# Fitting a minibinder to a DUF2971 protein

A histidine stood out in the site, flanked by a lysine on one side and a small glycine-alanine-glycine stretch on the other. This loop belonged to the target, a DUF2971 domain-containing protein from Siphonobacter sp. SORGH_AS_0500. All structures and binding outcomes here came from models, not from measurement.

The target sequence, possibly one domain of the protein: MNTYKTLRNEVDPKIVGVKHGAGQGFLDEEFYSNHPLYKDLFIYNDRWPLDIWKKWASWKEYGQQLRNIQLYNSARKTDILYIAGLRRGLIVSERVINILNDFNLPDHNYFDITLNKNGEIISGYKWLCFNLETGEHTVNFQKCSYNFKYLISKGFTNYKKSDIKNYEDYISIYNETGSAVLVNDLILNKNFNNQLDLWVTQFLTSKIYISNRLIDALEAHNISGLNYEDDIYDIYIESE

The starting 70-residue minibinder: MVEISEDFLIKLQIEFGLDKKTLEELKEEVYEILKDDEKHYKFMKRLYKNSDLFEEGKDIGSKAYRKRNQ

Backbone model:
């Protein structure tokens, strides 16, 4: 059974080569503003997650058009790149892909990309995107802890933990308010595949989880560009 | 100036216990942070403990940086 940390991009200038927090690169917003796939990456409150399979099929058709990703001149070519504008997945080197082949991932795709730095095309990276964990069959909603402050701030003051007994209750709050209830402590039931090494929640906690055994492999290969942090909130997997 | 959503500011206020500040005061502090390279990356490091905030901060910071360097 795996235990999990959360991951995010590395920002330390000594590692990523840029002195600012804006990352190693960015998407060309003018190019992507007319790209149907890119717009969907920024819309959190859309019903996007409920149609994710259809969106992934559409992304597969458009994925090879993720072009004109610009790296800052001082950016170092780490194995995981910090690129602003991509919220779902990771920009990964071929070294990372080769390591991940030996590990348990959810359904996923590697999309071709084009990186530019100082007018040169940089190769050897792909966009790794995952099917998202929705919690529909894998979360014990009655045992999770929730943060209602967002709903309260929007004027929805009457929701409480006892209103959320299952996935349908959780989604109905999103449908009624336009906002997902934030999950603090996530309780997974026995339907969750606890052998996954890398997985991503849709709403719930909105985090990328990584197993310690995958972290060990990445560190053993000196993979650069990630930070692995214990989250301030825990996940728990029910045993029976 | 780059747009900073009310939702981001509320999340930031909750995460760091900043109830004494108005959202407008907090927004101005974030703008000042984003103008300074060292403050900016250190701010992103503080967001490590909440990956939701990190992802939103990533986009806001990138847009702000690009605008001030046009």
């Amino acid at each position: 059974m795996n235990t999990y940390k959360t991951l995010r991009n590395e920002v330390d200038p000594k590692i990523v080569g840029v002195k600012h927090g804006a990352g190693q690169g960015f998407l060309d917003e003018e190019f992507y503003s007319n790209h149907p796939l890119y717009k969907d990456l920024f819309i959190y409150n859309d019903r996007w997650p409920l149609d994710i399979w259809k969106k992934w099929a559409s992304w597969k058709e458009y994925g090879q058009q993720l072009r004109n990703i610009q790296l800052y001149n001082s950016a170092r070519k780490t194995d995981i790149l910090y690129i602003a504008g991509l919220r779902r997945g990771l920009i990964v080197s071929e070294r990372v892909i080769n390591i991940l082949n030996d590990f348990n991932l959810p359904d996923h795709n590697y999309f071709d990309i084009t990186l530019n730095k100082n007018g040169e095309i940089i190769s050897g990276y792909k966009w790794l995107c995952f099917n998202l964990e929705t919690g529909e069959h894998t979360v014990n909603f009655q045992k999770c802890s929730y943060n209602f402050k967002y709903l309260i701030s929007k004027g929805f003051t009457n929701y409480k933990k006892s209103d959320i007994k299952n996935y349908e209750d959780y989604i109905s709050i999103y449908n009624e308010t336009g906002s997902a209830v934030l999950v603090n402590d996530l309780i997974l039931n026995k339907n969750f595949n606890n052998q996954l090494d890398l997985w991503v929640t849709q709403f719930l906690t909105s985090k990328i989880y990584i197993s310690n055994r995958l972290i060990d492999a990445l560190e053993a290969h000196n993979i650069s560009g990630l930070n692995y942090e214990d989250d301030i909130y825990d996940i728990y997997i029910e045993s029976e | 100036m780059v747009e900073i959503s009310e939702d981001f500011l509320i999340k930031l206020q909750i995460e760091f216990g900043l109830d004494k500040k108005t959202l407008e005061e907090l927004k101005e502090e974030v703008y000042e942070i984003l103008k300074d390279d060292e403050k900016h990356y250190k701010f992103m490091k503080r967001l490590y403990k909440n990956s939701d905030l990190f992802e939103e901060g990533k986009d806001i910071g990138s847009k702000a940086y690009r605008k001030r360097n046009q």

The binder's third helix lay along that histidine, target His20, and reached target Arg8. Its fourth helix covered target Tyr82 to Arg87, while its first met target Tyr150. Each candidate carried the binder mutations in its heading and was compared with the current lead, initially the starting design.

## Asp37 to Gly, Lys49 to Glu, Glu55 to Gln

Binder Asp37 rested on target Lys19 and His20, loop residue Lys49 on target Ile232, and Glu55 grazed target Leu86 and Arg87. Computed binding went down. Gly37 kept little contact, and Glu49 sat near target Glu229, where like charges probably repelled.

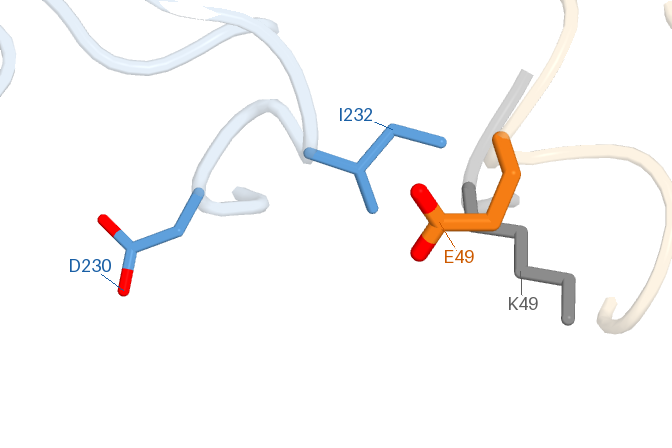
Lys49 to Glu near target Asp230 and Ile232, with the old side chain gray, the new one orange and target residues blue. The close-ups each come from a single predicted structure, whose polar contacts are dashed; the text counts only contacts that most of the models share.

## Lys58 to Phe, Tyr65 to Arg, Arg66 to Leu

Lys58 hydrogen-bonded to target Asn9, Tyr65 lay against target His20, Ala22 and Tyr72, and Arg66 paired with target Glu29. The calculation disfavored this candidate. Phe58 packed more widely and Arg65 bonded to target His20, but that apparently did not repay the lost polar links at 58 and 66.

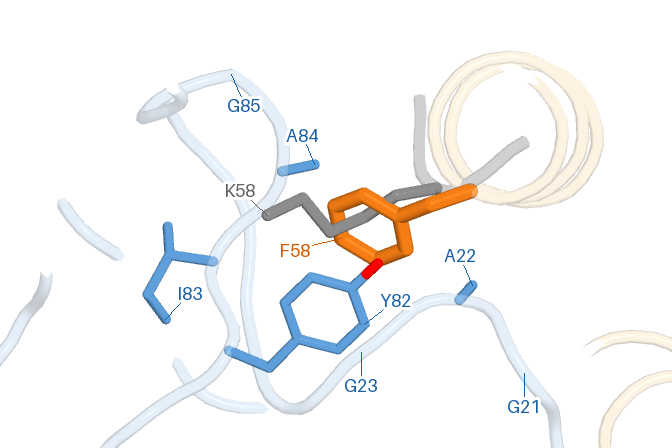
Lys58 to Phe among target Gly21 to Gly23 and Tyr82 to Gly85.

## His40 to Met, Ser51 to Pro, Glu56 to Met

His40 bonded to the backbone of target Gly21, Ser51 brushed target Arg8, Ser206 and Lys207, and Glu56 brushed target Arg87. Predicted affinity was higher, and all three mutations entered the lead. Met40 settled on target His20, Pro51 on target Arg8 and Lys207, and binder Tyr41 gained a backbone hydrogen bond with that histidine. Proline may have steadied the start of the fourth helix, though no mutation was tested alone.

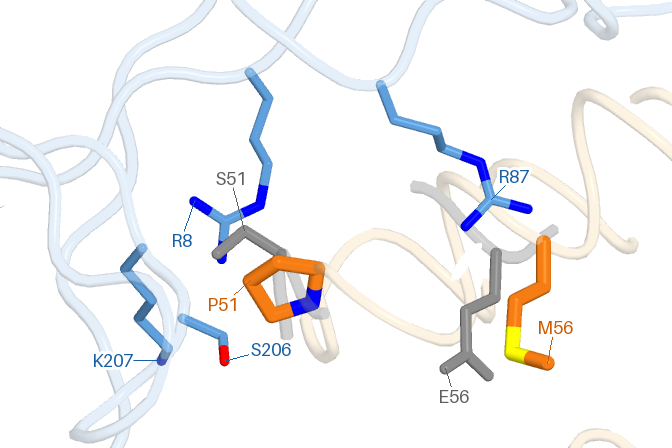
Ser51 to Pro and Glu56 to Met with target Arg8, Arg87, Ser206 and Lys207.

## Asp7 to Thr, Asp52 to Gln, Tyr65 to Lys

Asp7 engaged target Tyr150 and Lys154, Asp52 skimmed target Ser206, and Tyr65 leaned on target His20 and Tyr72. The set was predicted to be very damaging. The binder could not be placed reliably, perhaps because it lost both a salt bridge and aromatic packing.

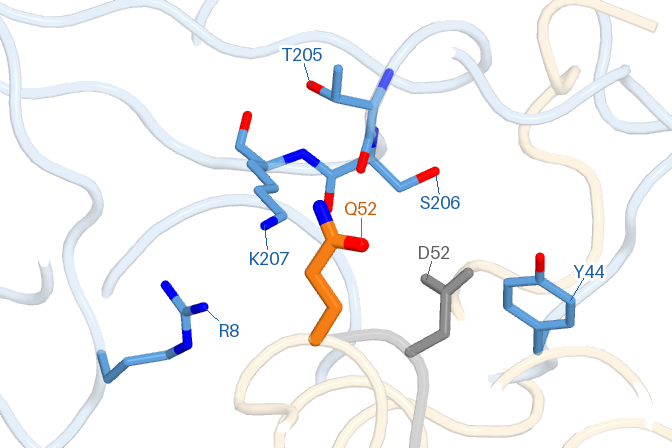
Asp52 to Gln, overlaid on the earlier pose, near target Arg8, Tyr44 and Ser206.

## Met56 to Gly, Gly57 to Ala, Arg68 to Tyr

Of these fourth-helix residues, only Met56 reached the target, lightly, at Arg87. Computed binding fell sharply. None of the replacements made lasting contact, and binder Tyr41 lost its backbone bond. Glycine may have loosened the helix, but the contacts gave no clear explanation.

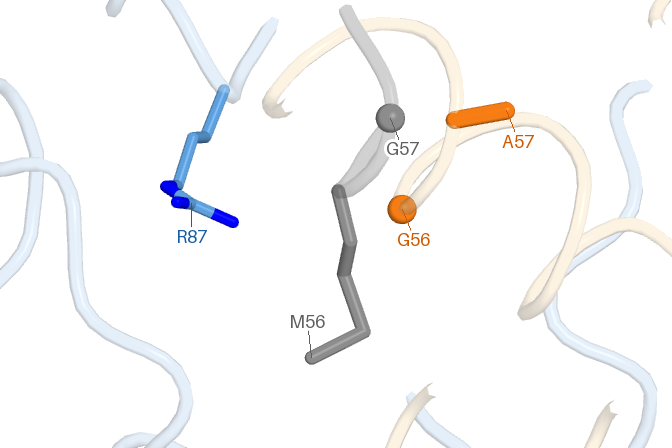
Met56 to Gly and Gly57 to Ala near target Arg87.

## Tyr48 to Lys, Met56 to Glu, Lys63 to Arg

Tyr48 spread over target Arg8, Val11, Asn227 and Glu229, Met56 grazed target Arg87, and Lys63 formed a salt bridge with target Glu29. The calculation strongly disfavored the candidate. Lys48 paired with target Glu229 but gave up the ring's packing, and Arg63 let its own bridge lapse. Either loss could have mattered.

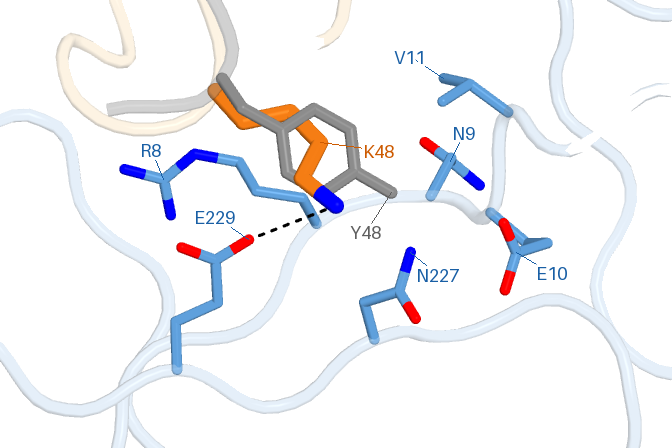
Tyr48 to Lys beside target Arg8, Val11, Asn227 and Glu229.

## Lys49 to Ser, Pro51 to Ile, Arg66 to Met

Lys49 now hardly met target Arg8, Pro51 lay on target Arg8 and Lys207, and Arg66 on target Phe26 and Tyr72. Predicted affinity was much lower. Ser49 and Ile51 made new backbone bonds to target Lys207 and Ser206, respectively, while Met66 lost target Tyr72. The fresh bonds may have reflected a distorted turn.

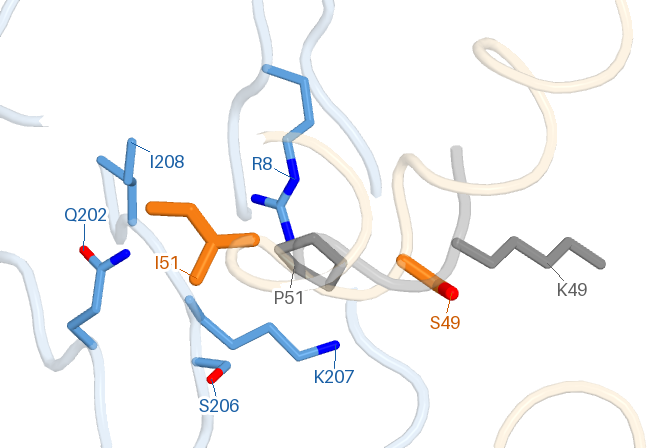
Pro51 to Ile and Lys49 to Ser near target Arg8, Gln202 and Ser206 to Ile208.

## Asp7 to Tyr, Tyr48 to Leu, Asp59 to Gln

Asp7 and Asp59 formed salt bridges with target Lys154 and Arg87, respectively, and Tyr48 bonded through its backbone to target Arg8. The mutations were predicted to be very harmful. All those links vanished, leaving only packing, which suggested that neutral side chains were poor substitutes for paired acids.

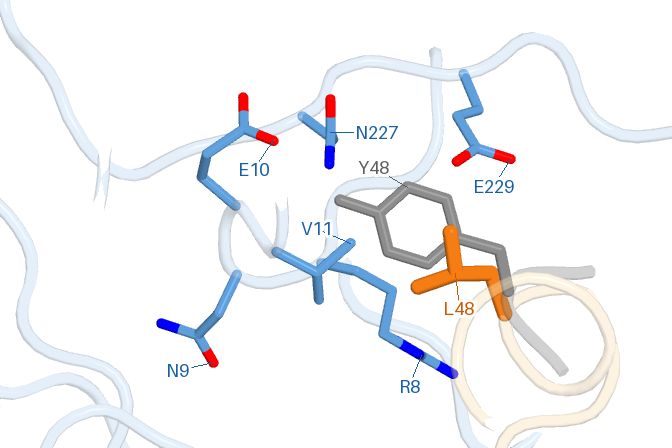
Tyr48 to Leu beside target Arg8, Val11, Asn227 and Glu229.

## Asp37 to Phe, Glu55 to Lys, Lys63 to Arg

Asp37 adjoined target Lys19 and His20, Glu55 target Arg87, and Lys63 target Glu29. Computed binding dropped steeply, and no trustworthy pose emerged. Removing acids from beside basic target residues, and putting a lysine by the arginine, plausibly spoiled the charge match.

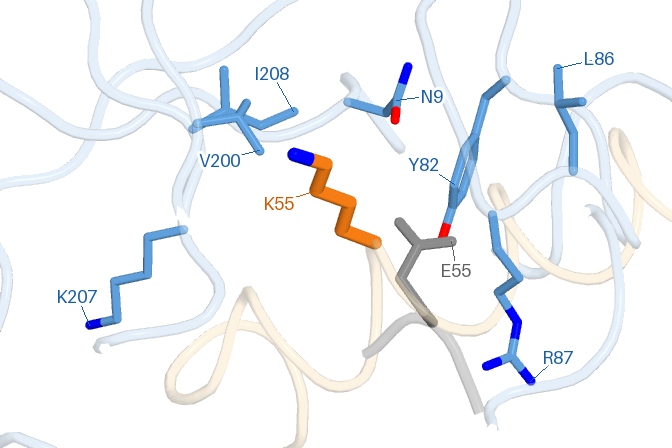
Glu55 to Lys, overlaid on the earlier pose, near target Tyr82, Arg87 and Lys207.

## Asp37 to Ala, Tyr41 to Ser, Arg66 to Trp

Asp37 and Tyr41 both met target His20, the tyrosine also covering target Val11 to Pro13, while Arg66 touched target Phe26 and Tyr72. This candidate was heavily disfavored by the calculation. Ala37 and Trp66 kept their neighbors, but Ser41 lost the backbone bond and seemed too small to fill the ring's place.

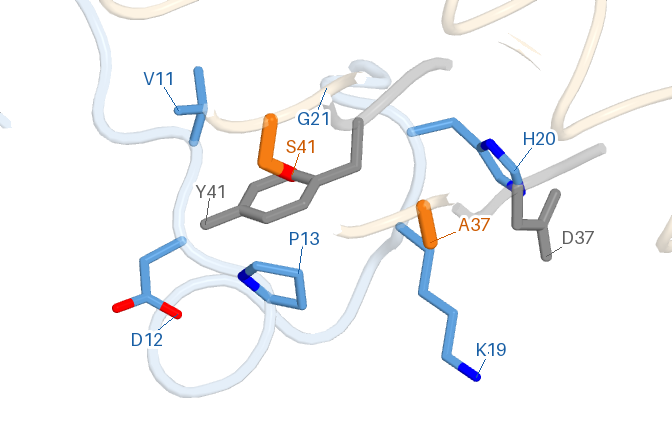
Tyr41 to Ser and Asp37 to Ala against target Val11 to Pro13 and Lys19 to Gly21.

## Glu15 to Tyr, Gly17 to Glu, Gly57 to Ala

These residues, in the first helix, the following loop and the fourth helix, had no persistent target contact. The mutations were predicted to be helpful and were carried forward. The replacements also stayed clear of the target, yet binder Lys11 gained a salt bridge with target Asp46, Met44 reached target Tyr82, and Lys49 met target Glu229. Binder Tyr48 lost some contacts. Replacing glycines may have stiffened the fold, although Ala57 had also appeared in a disfavored candidate.

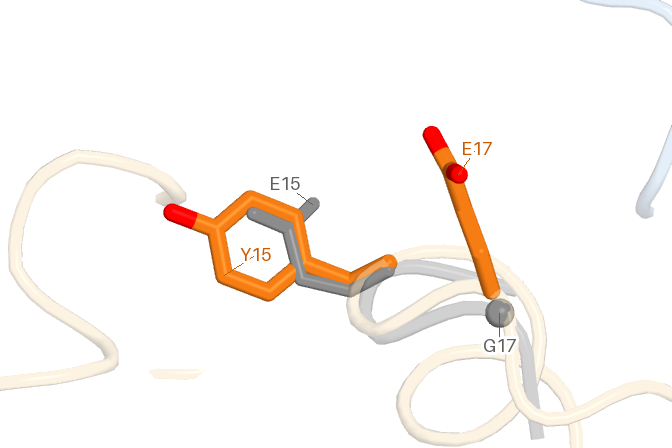
Glu15 to Tyr and Gly17 to Glu, with no target residue close enough to draw.

## Lys11 to Phe, Asp37 to Glu, Met56 to Arg

In the new lead, Lys11 paired with target Asp46, Asp37 touched target Lys19 and His20, and Met56 lay on target Tyr44. Predicted affinity was far lower. Phe11 could not form the salt bridge, Arg56 left the tyrosine, and both Glu37 and binder Tyr41 parted from target His20. Charge alone may not have sufficed at 37.

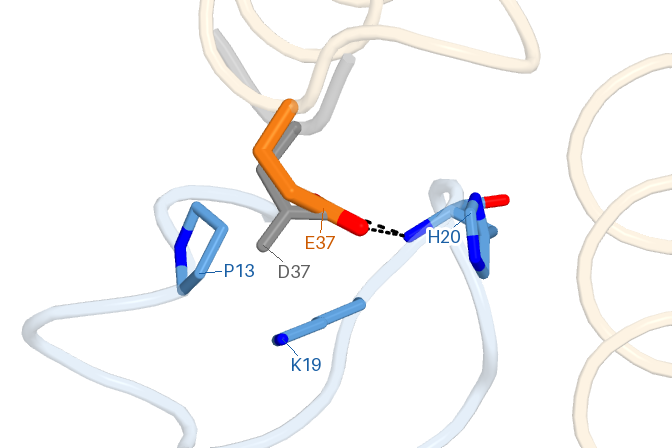
Asp37 to Glu near target Pro13, Lys19 and His20, with the old binder overlaid on the new pose.

## Lys11 to Pro, Tyr48 to Phe, Met56 to Glu

Lys11 bridged to target Asp46, Tyr48 rested on target Arg8 and Glu229, and Met56 on target Tyr44. Computed binding declined. Phe48 preserved the tyrosine's contacts and Glu56 paired with target Arg87, so suspicion fell on Pro11, which removed a salt bridge and could have bent the first helix.

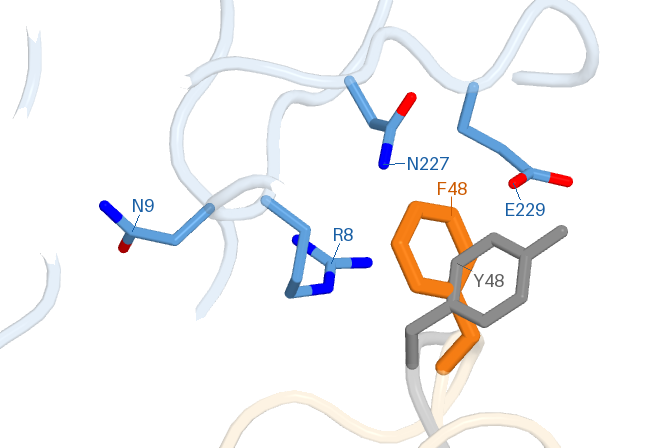
Tyr48 to Phe beside target Arg8, Asn9, Asn227 and Glu229.

## Asp37 to Gln, Lys45 to Trp, Arg66 to Val

Asp37 sat against target Lys19 and His20, Lys45 skimmed target Val11, and Arg66 spanned target Phe26 and Tyr72. The changes were predicted to be severely damaging. With no dependable pose, the cause stayed uncertain, though positions 37 and 66 had each been altered only in disfavored candidates.

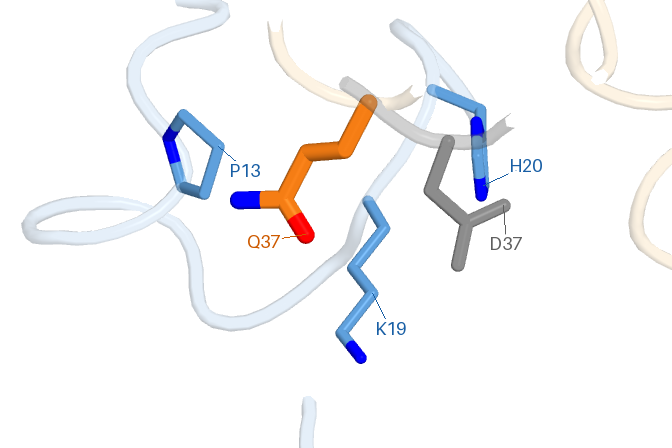
Asp37 to Gln near target Pro13, Lys19 and His20.

## Met40 to Lys, Lys58 to Arg, Lys63 to Arg

Met40 touched target His20, Lys58 bonded to the backbone of target Ile83 and Leu86, and Lys63 paired with target Glu29. Computed binding went far down. Lys40 added a bond to the histidine's backbone, but Arg58 lost the one to target Ile83, and Arg63 lost its salt bridge. Arginine's broader tip probably fitted less well despite its matching charge.

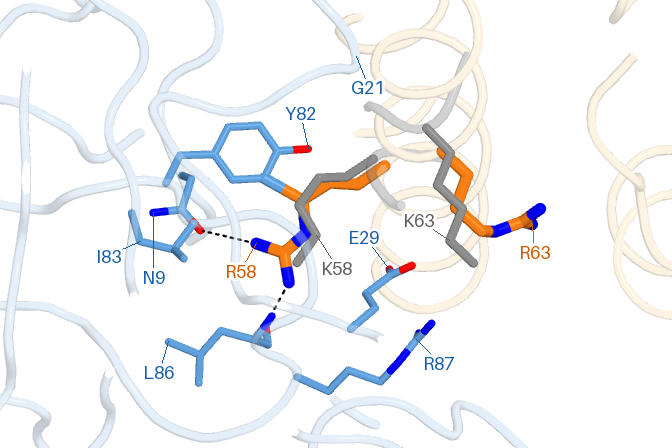
Lys58 to Arg and Lys63 to Arg with target Glu29, Tyr82, Ile83 and Leu86.

## Lys11 to His, Asp52 to Thr, Asp59 to Trp

Lys11 paired with target Asp46, Asp52 sat near that same acid, and Asp59 linked target Tyr44, Gly85 and Arg87. Predicted affinity was lower. Thr52 removed the like-charge approach and Trp59 packed broadly, but the lost salt bridges at 11 and 59 likely counted for more.

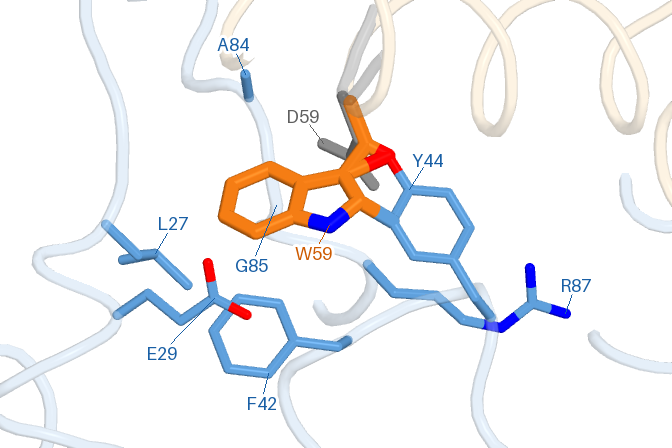
Asp59 to Trp among target Glu29, Tyr44, Ala84, Gly85 and Arg87.

## Met40 to Thr, Tyr48 to His, Phe54 to Met

Met40 lay on target His20, Tyr48 on target Arg8 and Glu229, and Phe54 on target Arg8, Val11 and Tyr82. The mutations were predicted to be tolerated, with about equal binding, and the lead stayed unchanged. Thr40 still met the histidine, His48 kept the backbone bond to the arginine, and Met54 retained the tyrosine. Some packing was apparently dispensable.

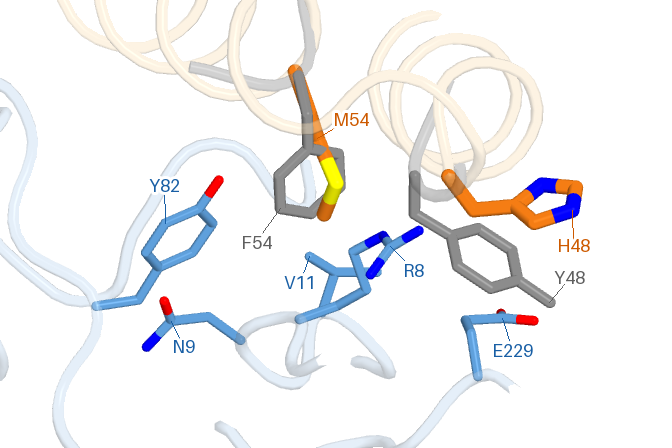
Phe54 to Met and Tyr48 to His with target Arg8, Val11, Tyr82 and Glu229.

## Met40 to Ile, Met44 to Thr, Tyr48 to Asp

Met40 contacted target His20, Met44 target Gly21 and Tyr82, and Tyr48 target Arg8 and Glu229. The calculation disfavored this set by a wide margin. Ile40 held its contact, but the shorter Thr44 lost the tyrosine, and Asp48 brought negative charge near target Glu229, a likely repulsion.

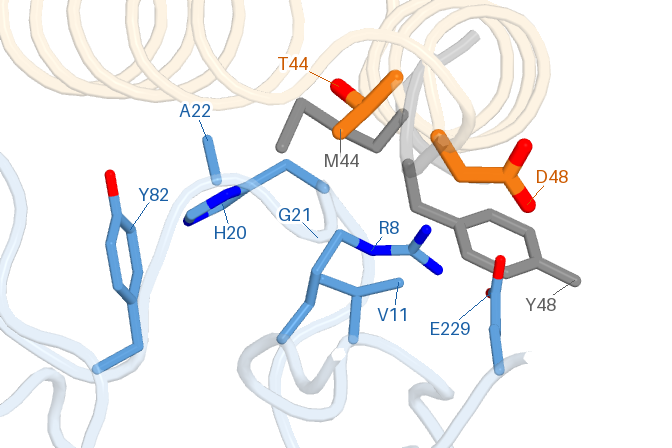
Tyr48 to Asp and Met44 to Thr near target Arg8, Gly21, Tyr82 and Glu229.

## The final design

The best design carried Glu15 to Tyr, Gly17 to Glu, His40 to Met, Ser51 to Pro, Glu56 to Met and Gly57 to Ala. Its predicted binding was far stronger than the starting design's, and its interface was modelled with confidence.

Its sequence: MVEISEDFLIKLQIYFELDKKTLEELKEEVYEILKDDEKMYKFMKRLYKNPDLFEMAKDIGSKAYRKRNQ

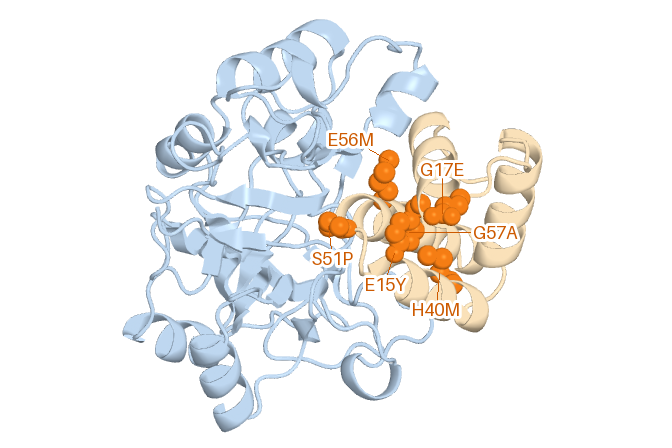
The final complex, with the target pale blue, the binder pale orange and the side chains changed from the start as orange spheres.

## What the target asked of a binder

Because mutations came in groups, preferences at single positions remained inferences. The predictions favored matched charges: binder Asp7 with target Arg47 and Lys154, Lys11 with target Asp46, Asp59 with target Arg87, and Lys63 with target Glu29. Around target His20 they favored a short acid at binder position 37 and the large ring of Tyr41, while position 40 accepted methionine or threonine.

Binder Met44 and Phe54, or methionine at 54, covered target Tyr82, and slender Lys58 reached the neighboring backbone. A polar ring at 48 and proline at 51 suited target Arg8, while binder Tyr65 and Arg66 suited target Tyr72. Away from the interface, fewer glycines may have helped.

The predictions argued against acids near target Glu229, arginine at binder positions 58 and 63, small side chains at 41 and 44, and trading salt bridges for bulk.